Nanobody design against a CBS domain-containing protein

A surface that mixes charged and greasy side chains poses a chemical problem. Charged groups that lose their water on binding need partners to replace it, while hydrocarbon needs a close fit, and a binder must supply both within a small area. The target here, a CBS domain-containing protein from Bacillota, presents such a surface: arginines, a lysine and an aspartate interspersed with proline, leucine and isoleucine. The binder is a nanobody, a single antibody domain with three variable loops, CDR1 to CDR3.

The target sequence, which may be one domain of the protein, is: MPPVRKVLDLTLPLEACPAVRAEDTLQEAVAVLRAGTGRGQTALLVVDEAGQPVGILTLELVLHAFEPDFVETSTWKLPVFWSTFFDDKCREQVRRKVRDVMQPLETVAALEARDPLPKALHAMASSGLPLLPVVRDGRVIGVLRINELIEAIGKAIG

The starting nanobody is: QVQLAETGGGLVQPGGARTLSCAASESVFSIDIMGWYRQAPGKPRELVAEISGIDKIYYGDSLKGRFTISRDNAANTVNLQMNNLAPEDTALYYCNAVREVDYQNVDYWGQGTQVTVSS

A model of the two together, with the target as the first chain:
Amino acid sequence: MPPVRKVLDLTLPLEACPAVRAEDTLQEAVAVLRAGTGRGQTALLVVDEAGQPVGILTLELVLHAFEPDFVETSTWKLPVFWSTFFDDKCREQVRRKVRDVMQPLETVAALEARDPLPKALHAMASSGLPLLPVVRDGRVIGVLRINELIEAIGKAIG
Amino acid sequence: QVQLAETGGGLVQPGGARTLSCAASESVFSIDIMGWYRQAPGKPRELVAEISGIDKIYYGDSLKGRFTISRDNAANTVNLQMNNLAPEDTALYYCNAVREVDYQNVDYWGQGTQVTVSS
Repeated sequence: MPPVRKVLDLTLPLEACPAVRAEDTLQEAVAVLRAGTGRGQTALLVVDEAGQPVGILTLELVLHAFEPDFVETSTWKLPVFWSTFFDDKCREQVRRKVRDVMQPLETVAALEARDPLPKALHAMASSGLPLLPVVRDGRVIGVLRINELIEAIGKAIG
Repeated sequence: QVQLAETGGGLVQPGGARTLSCAASESVFSIDIMGWYRQAPGKPRELVAEISGIDKIYYGDSLKGRFTISRDNAANTVNLQMNNLAPEDTALYYCNAVREVDYQNVDYWGQGTQVTVSS
């Protein structure tokens, strides 16, 4: 078998990538994320009404949306019922739009399909994102996920 | 240096089919990506299709599913099957190979083969 050498070799095509719409709610996005956790999916591609990629929604971004606001100024000493507070926060946040929580794609360094794997490793490590968009000929053609990159590294060292 | 030789061009009737072949001077396993580009008179060169050493394929937008790229390891070639040809497909078709040298992509090009679709 020839070795994996280029980003294209590890690219998951758009039609195979789990996605949500920018106008979906966080409730809808969480449902998609939960359905994919057994398959190692930790992020979603966000698409517009035309199906074009516009952002990335990670588990970390979703969790930050539910983080209590006042924790930064308190040491958890406020006289609140924490279960009630969490329920109220969840009700508040589930109606937010994905577009308001996502990382916009224009802020994400994309990989070129022809990029060598070491460049992809550097970009993945530098971004801290579990997936990056892959472009060819000016268009997003898919994503590179951290899982496929780690598998390729494992085969190279093995 | 990778040398590329295209064959299979010529005159084709509208609606016809043709297969282009690109032979490489080195094993296709030592080449990271091979592909086909075309350039019509007065237009920029455009990507038609490319295939990696592990058969990952990308097609350019203008093909409407009429073209298929494949690799023939026994012949050491990359082939482009073109179906339902139209006058708009008239162009000089170039084979391309990409190899990493000193952590940079290096492109190699063939001389091109002319495909002409006439009425």

Residues are numbered sequentially along each chain, not by an antibody scheme. All structures and binding outcomes described here are computed, and none is measured.

In the starting model, the nanobody's CDR1 lies against target P2, R5 and K6, and CDR2 runs alongside target L8 and D9 and reaches R136. CDR3 meets target K6 and R114, and the framework adds contacts with the target's arginines. Each round makes substitutions in the nanobody and compares the result with the current lead, the best design up to that point.

Round 1. The predicted affinity conferred by K56->D trails that of the starting design by a wide margin. K56, in CDR2, lies against target L8 and D9, whereas the aspartate variant yields no reliable model of the complex. The substitution shortens the side chain and puts a negative charge beside the target's own aspartate, so repulsion and lost packing are both plausible causes. The starting design remains the current lead.

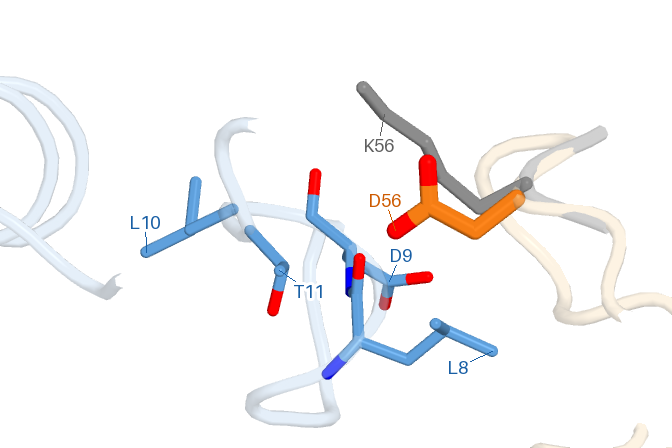
K56->D laid onto the earlier design's pose near target L8, D9, L10 and T11, with the old side chain in gray, the new one in orange and target residues in blue. Throughout, dashed lines are the polar contacts of just the one model drawn; the text counts only contacts that most of the models share.

Round 2. With I54->A, the modelled complex seems more tightly bound. The isoleucine in CDR2 rests on target P2 and D9. Alanine gives up the proline contact but stays against D9 and now hydrogen-bonds to it through the backbone, while binder S52 gains contact with target L8. Removing a branched side chain probably lets the loop settle closer to the aspartate. A54 is carried forward.

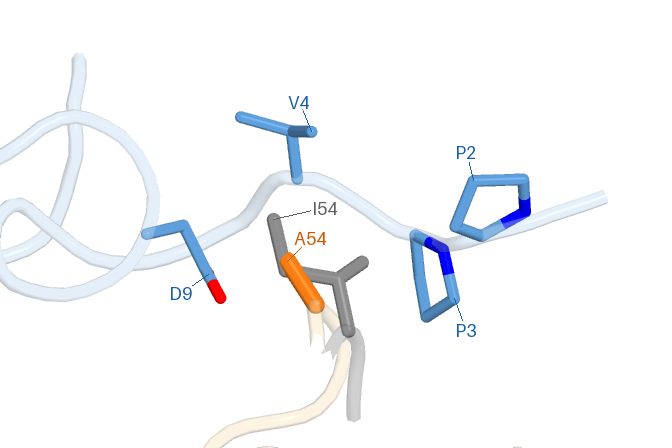
I54->A, shown with target P2, P3, V4 and D9.

Round 3. The binder bearing V98->L is predicted to engage the target more tightly than the current lead does. Valine at this CDR3 position only grazes target R114, but leucine, longer by one carbon, packs against it. Arginine has a hydrocarbon stem and a flat head that can both take nonpolar contact, which may explain the gain. Elsewhere, binder I33 picks up target L8, and binder D32 loses its salt bridge to target K6. L98 joins the current lead.

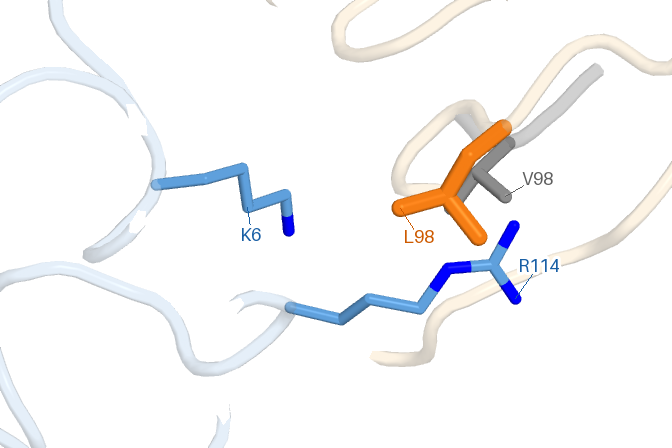
V98->L, shown with target K6 and R114.

Round 4. The binder bearing D102->N is computed to perform like the current lead. Neither the aspartate nor the asparagine at this CDR3 position makes a lasting contact with the target. Although the site is rich in positive charge, an acid with no direct partner appears to contribute little. D102 stays.

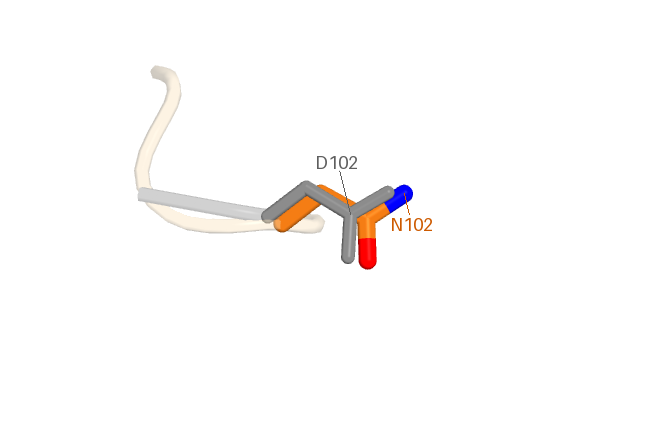
D102->N, with no target residue close enough to be drawn.

Round 5. As a result of S52->Y, predicted affinity toward the target is lost. The serine in CDR2 sits against target L8 and D9 and hydrogen-bonds to D9. Tyrosine keeps L8 and reaches target K6, A113 and R114, but leaves D9. Binder D32 regains its salt bridge to target K6, yet binder I33 and E50 come away from target L8, and binder L47 from target R136. The ring seems to make its new contacts by displacing its neighbours, and the substitution is dropped.

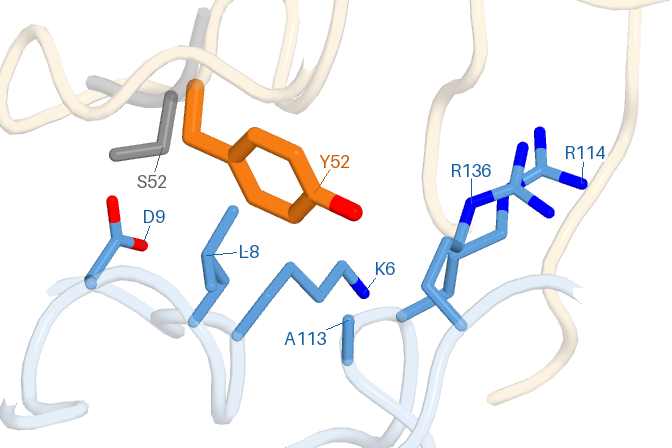
S52->Y, shown with target K6, L8, D9, A113, R114 and R136.

Round 6. With A54->S, affinity for the target will probably stay put, according to the prediction. Serine keeps alanine's packing and backbone hydrogen bond to target D9, and adds a bond from its hydroxyl. The salt bridge from binder D32 to target K6 also returns. However, binder S52 no longer packs against D9, and binder G53 loses its backbone bond to it. The gains and losses appear to cancel, so A54 is retained.

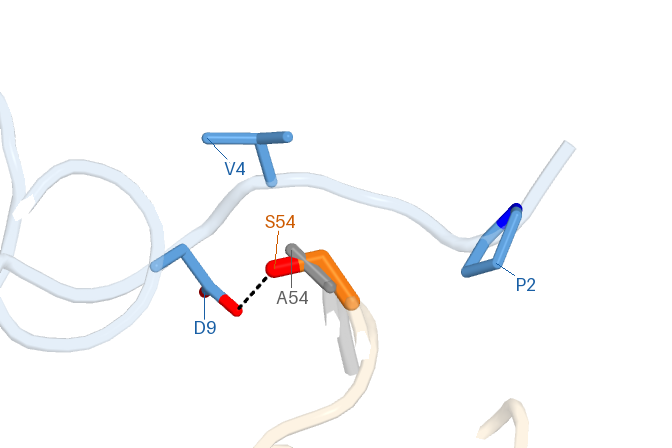
A54->S, shown with target P2, V4 and D9.

Round 7. The predicted affinity conferred by D107->K falls far below that of the current lead. D107, in CDR3, forms a salt bridge with target R114, and with lysine there the complex can no longer be modelled with confidence. The likely reason is that an attractive ion pair gives way to facing positive charges. D107 is kept.

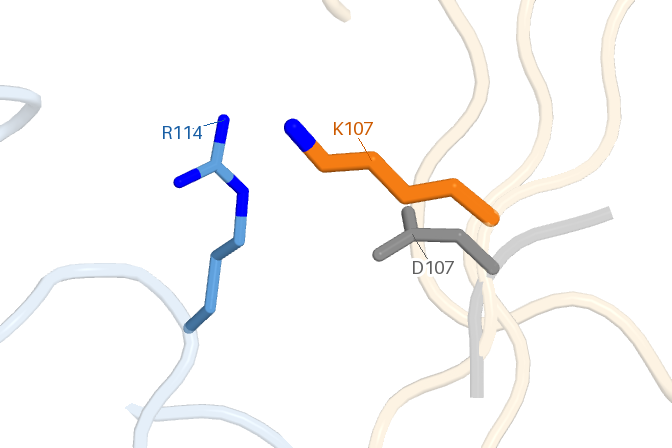
D107->K, shown with target R114.

Round 8. With F29->E and L98->V together, the modelled complex seems more loosely bound. In CDR1, phenylalanine lies on target P2, whereas glutamate only brushes target P3 and R5. In CDR3, valine again scarcely reaches target R114. Binder D32 recovers its salt bridge to target K6, but binder I33 loses target L8, and binder S52 and G53 lose contacts with target D9. Because L98->V undoes round 3, it could explain the decline without any harm from the glutamate. Neither substitution is adopted.

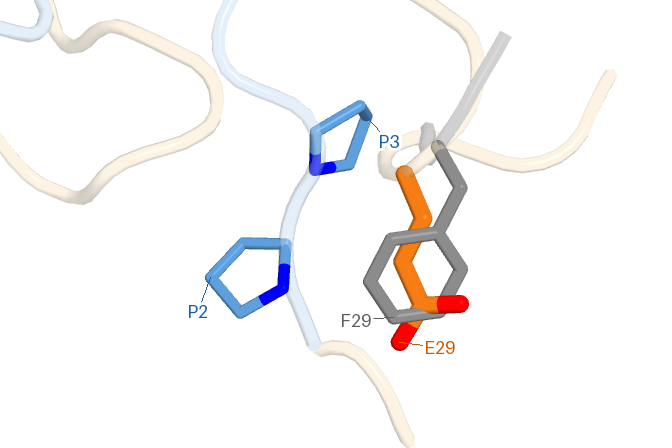
F29->E, shown with target P2 and P3.

Round 9. The binder bearing K56->M and L98->V is predicted to engage the target less tightly than the current lead does. Methionine preserves the packing against target L8 and D9, but cannot make the hydrogen bond that K56 now donates to the backbone of target T11. Valine once more withdraws from target R114. Binder L47 loses target R136, while binder D32 regains its salt bridge to target K6. The reversion at 98 again obscures the effect of the other substitution, and the current lead is unchanged.

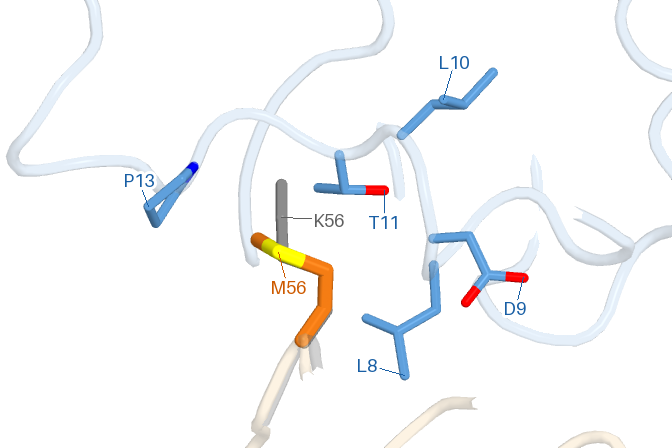
K56->M, shown with target L8, D9, L10, T11 and P13.

Round 10. The binder bearing S30->W and E50->Y is computed to underperform the current lead severely. S30, in CDR1, has only a glancing contact with target R5, while E50, in CDR2, lies against target L8 and R136 and forms a salt bridge with that arginine. The variant has no dependable bound structure. Losing the ion pair is a reasonable explanation, although either new aromatic ring might also obstruct binding. Both substitutions are set aside.

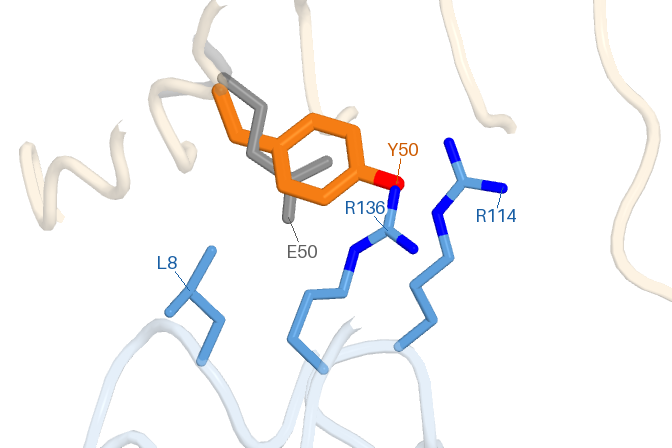
E50->Y laid onto the earlier design's pose, shown with target L8, R114 and R136.

Round 11. As a result of D107->W, a large amount of predicted affinity is lost. In place of the aspartate's salt bridge to target R114, the prediction offers no trustworthy arrangement of the two proteins. Tryptophan can stack on arginine in other settings, but evidently does not compensate here. Since a neutral ring and the lysine of round 7 both fare badly, repulsion cannot be the whole explanation, and the small acidic side chain itself probably matters. D107 remains.

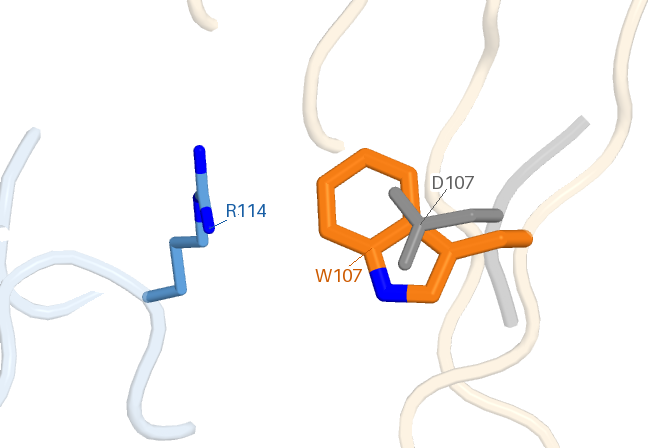
D107->W, shown with target R114.

Round 12. With S52->G and G53->I, affinity for the target is expected to increase. Glycine at 52 surrenders the serine's hydrogen bond to target D9 and is left with only faint contact to L8 and D9. Isoleucine at 53 keeps the backbone bond to D9 and adds packing against target P2 and V4, while binder K56 gains a backbone bond to D9. The isoleucine may supply useful nonpolar contact while the glycine gives CDR2 freedom to adjust, but neither is tested alone. The pair passes into the current lead.

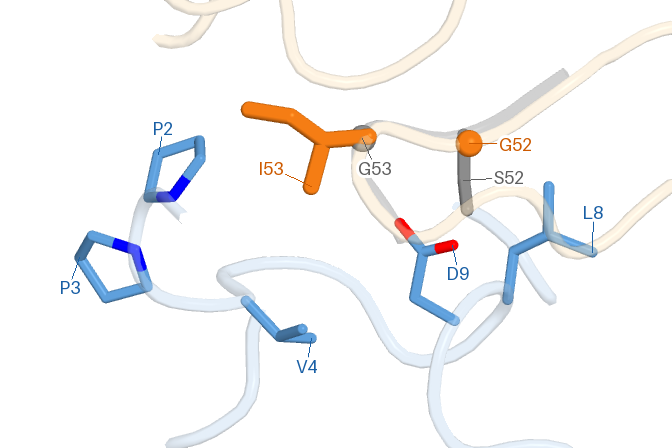
S52->G and G53->I, shown with target P2, P3, V4, L8 and D9.

Round 13. The predicted affinity conferred by K56->R roughly equals that of the current lead. Arginine reproduces the lysine's contacts: packing against target L8 and D9, a bond from its own backbone to D9, and a hydrogen bond to the backbone of target T11. Either long, positively charged donor seems to suit the position. K56 is retained.

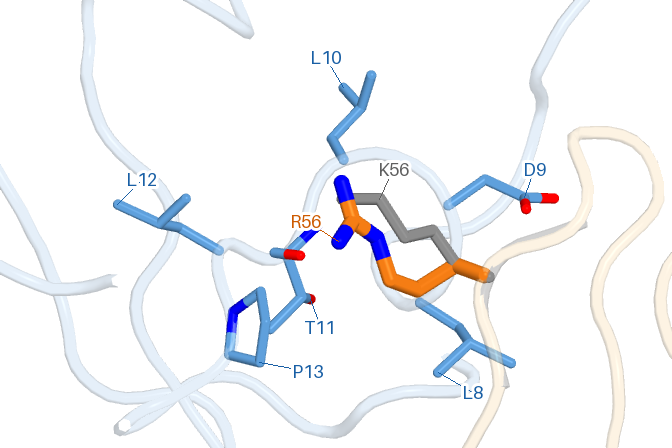
K56->R, shown with target L8, D9, L10, T11, L12 and P13.

Round 14. With S30->F and E50->I, the modelled complex seems far more loosely bound. The pair replaces a serine at the fringe of target R5 and the glutamate that meets target L8 and R136, and no convincing pose results. Isoleucine might suit the leucine, but it cannot balance the arginine's charge. As in round 10, suspicion falls on the lost salt bridge, though a bulky residue at 30 is again present and could share the blame. The current lead stands.

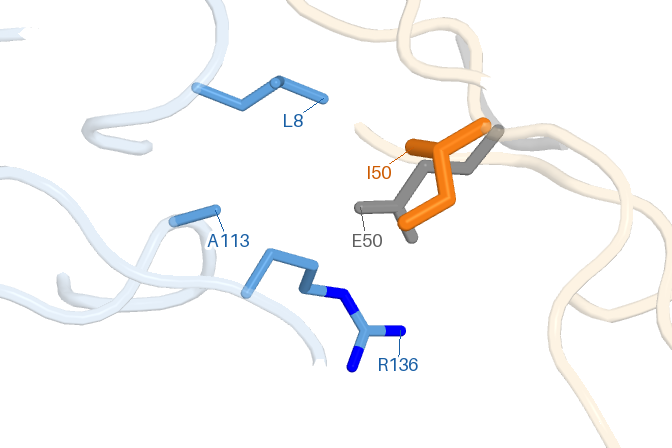
E50->I laid onto the earlier design's pose, shown with target L8, A113 and R136.

Round 15. The binder bearing N105->T is predicted to engage the target less tightly than the current lead does. The asparagine in CDR3 hydrogen-bonds to target K6 and to the backbone of target R114. Threonine keeps only the bond to K6. An amide can accept through its oxygen while donating through its nitrogen, and the shorter threonine apparently cannot span the same partners. N105 is kept.

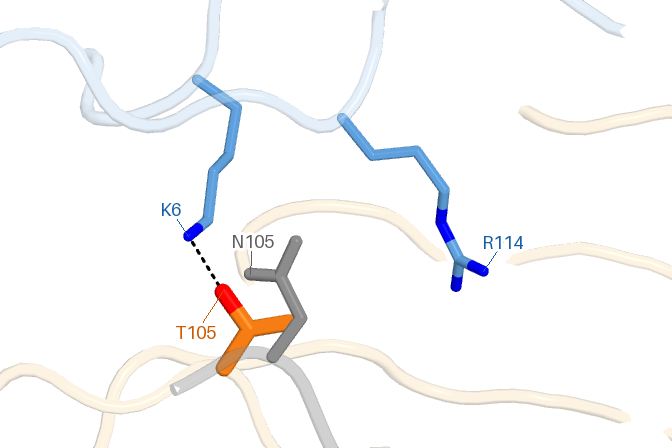
N105->T, shown with target K6 and R114.

Round 16. The binder bearing K56->R and D102->N is computed to perform much like the current lead. Arginine again matches the lysine's contacts with target L8, D9 and T11, and position 102 has no persistent partner before or after. Substitutions that were separately neutral remain so in combination, and neither is carried forward.

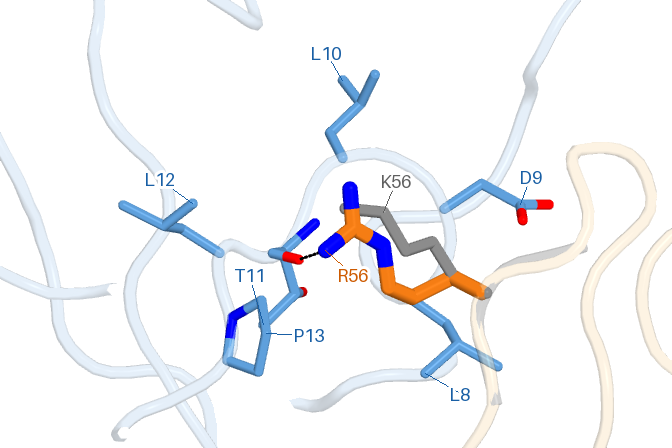
K56->R, shown with target L8, D9, L10, T11, L12 and P13.

Round 17. As a result of F29->D, predicted affinity is neither appreciably gained nor lost. The phenylalanine's packing on target P2 dwindles to a marginal touch with aspartate. This contact therefore seems dispensable in the current lead, perhaps because binder I53 also covers the proline. The result fits the idea that the reversion at 98 caused the loss in round 8, although both the acid and the background differ. F29 stays.

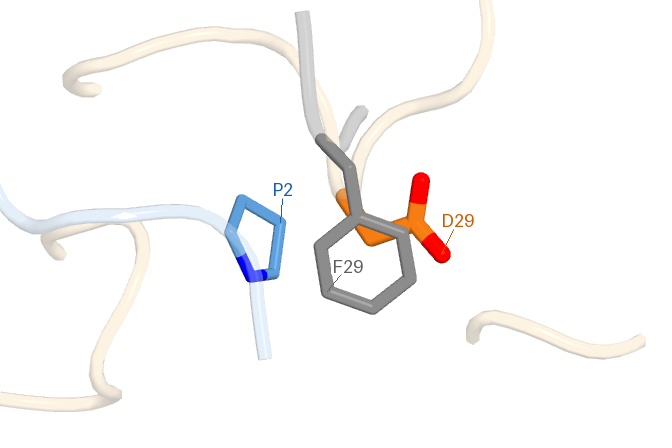
F29->D, shown with target P2.

Round 18. With D102->N, now made alone in the lead from round 12, affinity is expected to stay about the same. Neither side chain holds a contact with the target, so the changes in CDR2 have apparently given this position no new role. The current lead is unchanged.

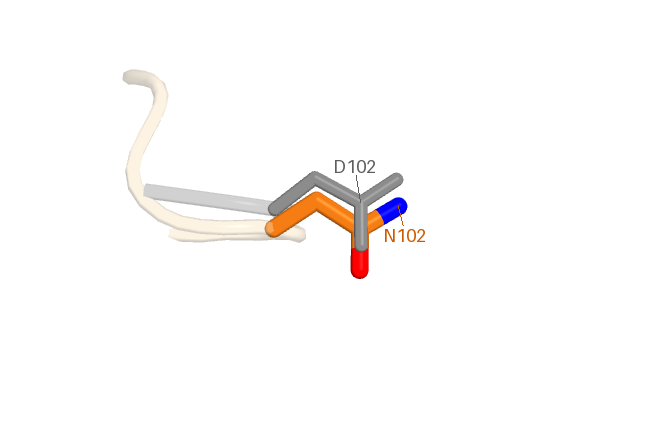
D102->N, with no target residue near enough to be drawn.

The best design is that of round 12, which differs from the start by S52->G, G53->I, I54->A and V98->L. It is predicted to bind far better than the starting nanobody, and its modelled interface is of moderate confidence.

Its sequence is: QVQLAETGGGLVQPGGARTLSCAASESVFSIDIMGWYRQAPGKPRELVAEIGIADKIYYGDSLKGRFTISRDNAANTVNLQMNNLAPEDTALYYCNALREVDYQNVDYWGQGTQVTVSS

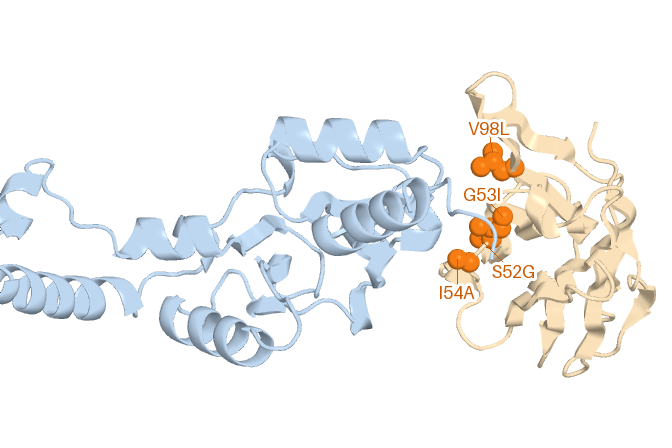
The whole final complex, with the target in pale blue, the binder in pale orange and the side chains that differ from the start as orange spheres.

For this target, the predictions favor a binder that answers the basic side chains with well-placed acids and fits closely around them. Target R114 is best served by aspartate at binder position 107, leucine at 98 and asparagine at 105, which links its backbone to target K6. Glutamate at binder 50 pairs with target R136 and is worth preserving, although it was only ever replaced together with position 30. Binder D32, E100 and D61 also form modelled salt bridges, to target R5, K6 and R139 respectively, but their importance is untested.

Around target D9, the predictions favor a CDR2 that offers backbone hydrogen bonds. That means alanine or serine at binder 54, glycine at 52 together with isoleucine at 53 against target P2 and V4, and lysine or arginine at 56 reaching the backbone of target T11. Binder positions 29 and 102 appear more forgiving. The changes to avoid are an acid at 56, a basic or bulky residue at 107, a large ring at 52, shorter side chains at 98 or 105, and an aromatic at 30 combined with loss of the acid at 50.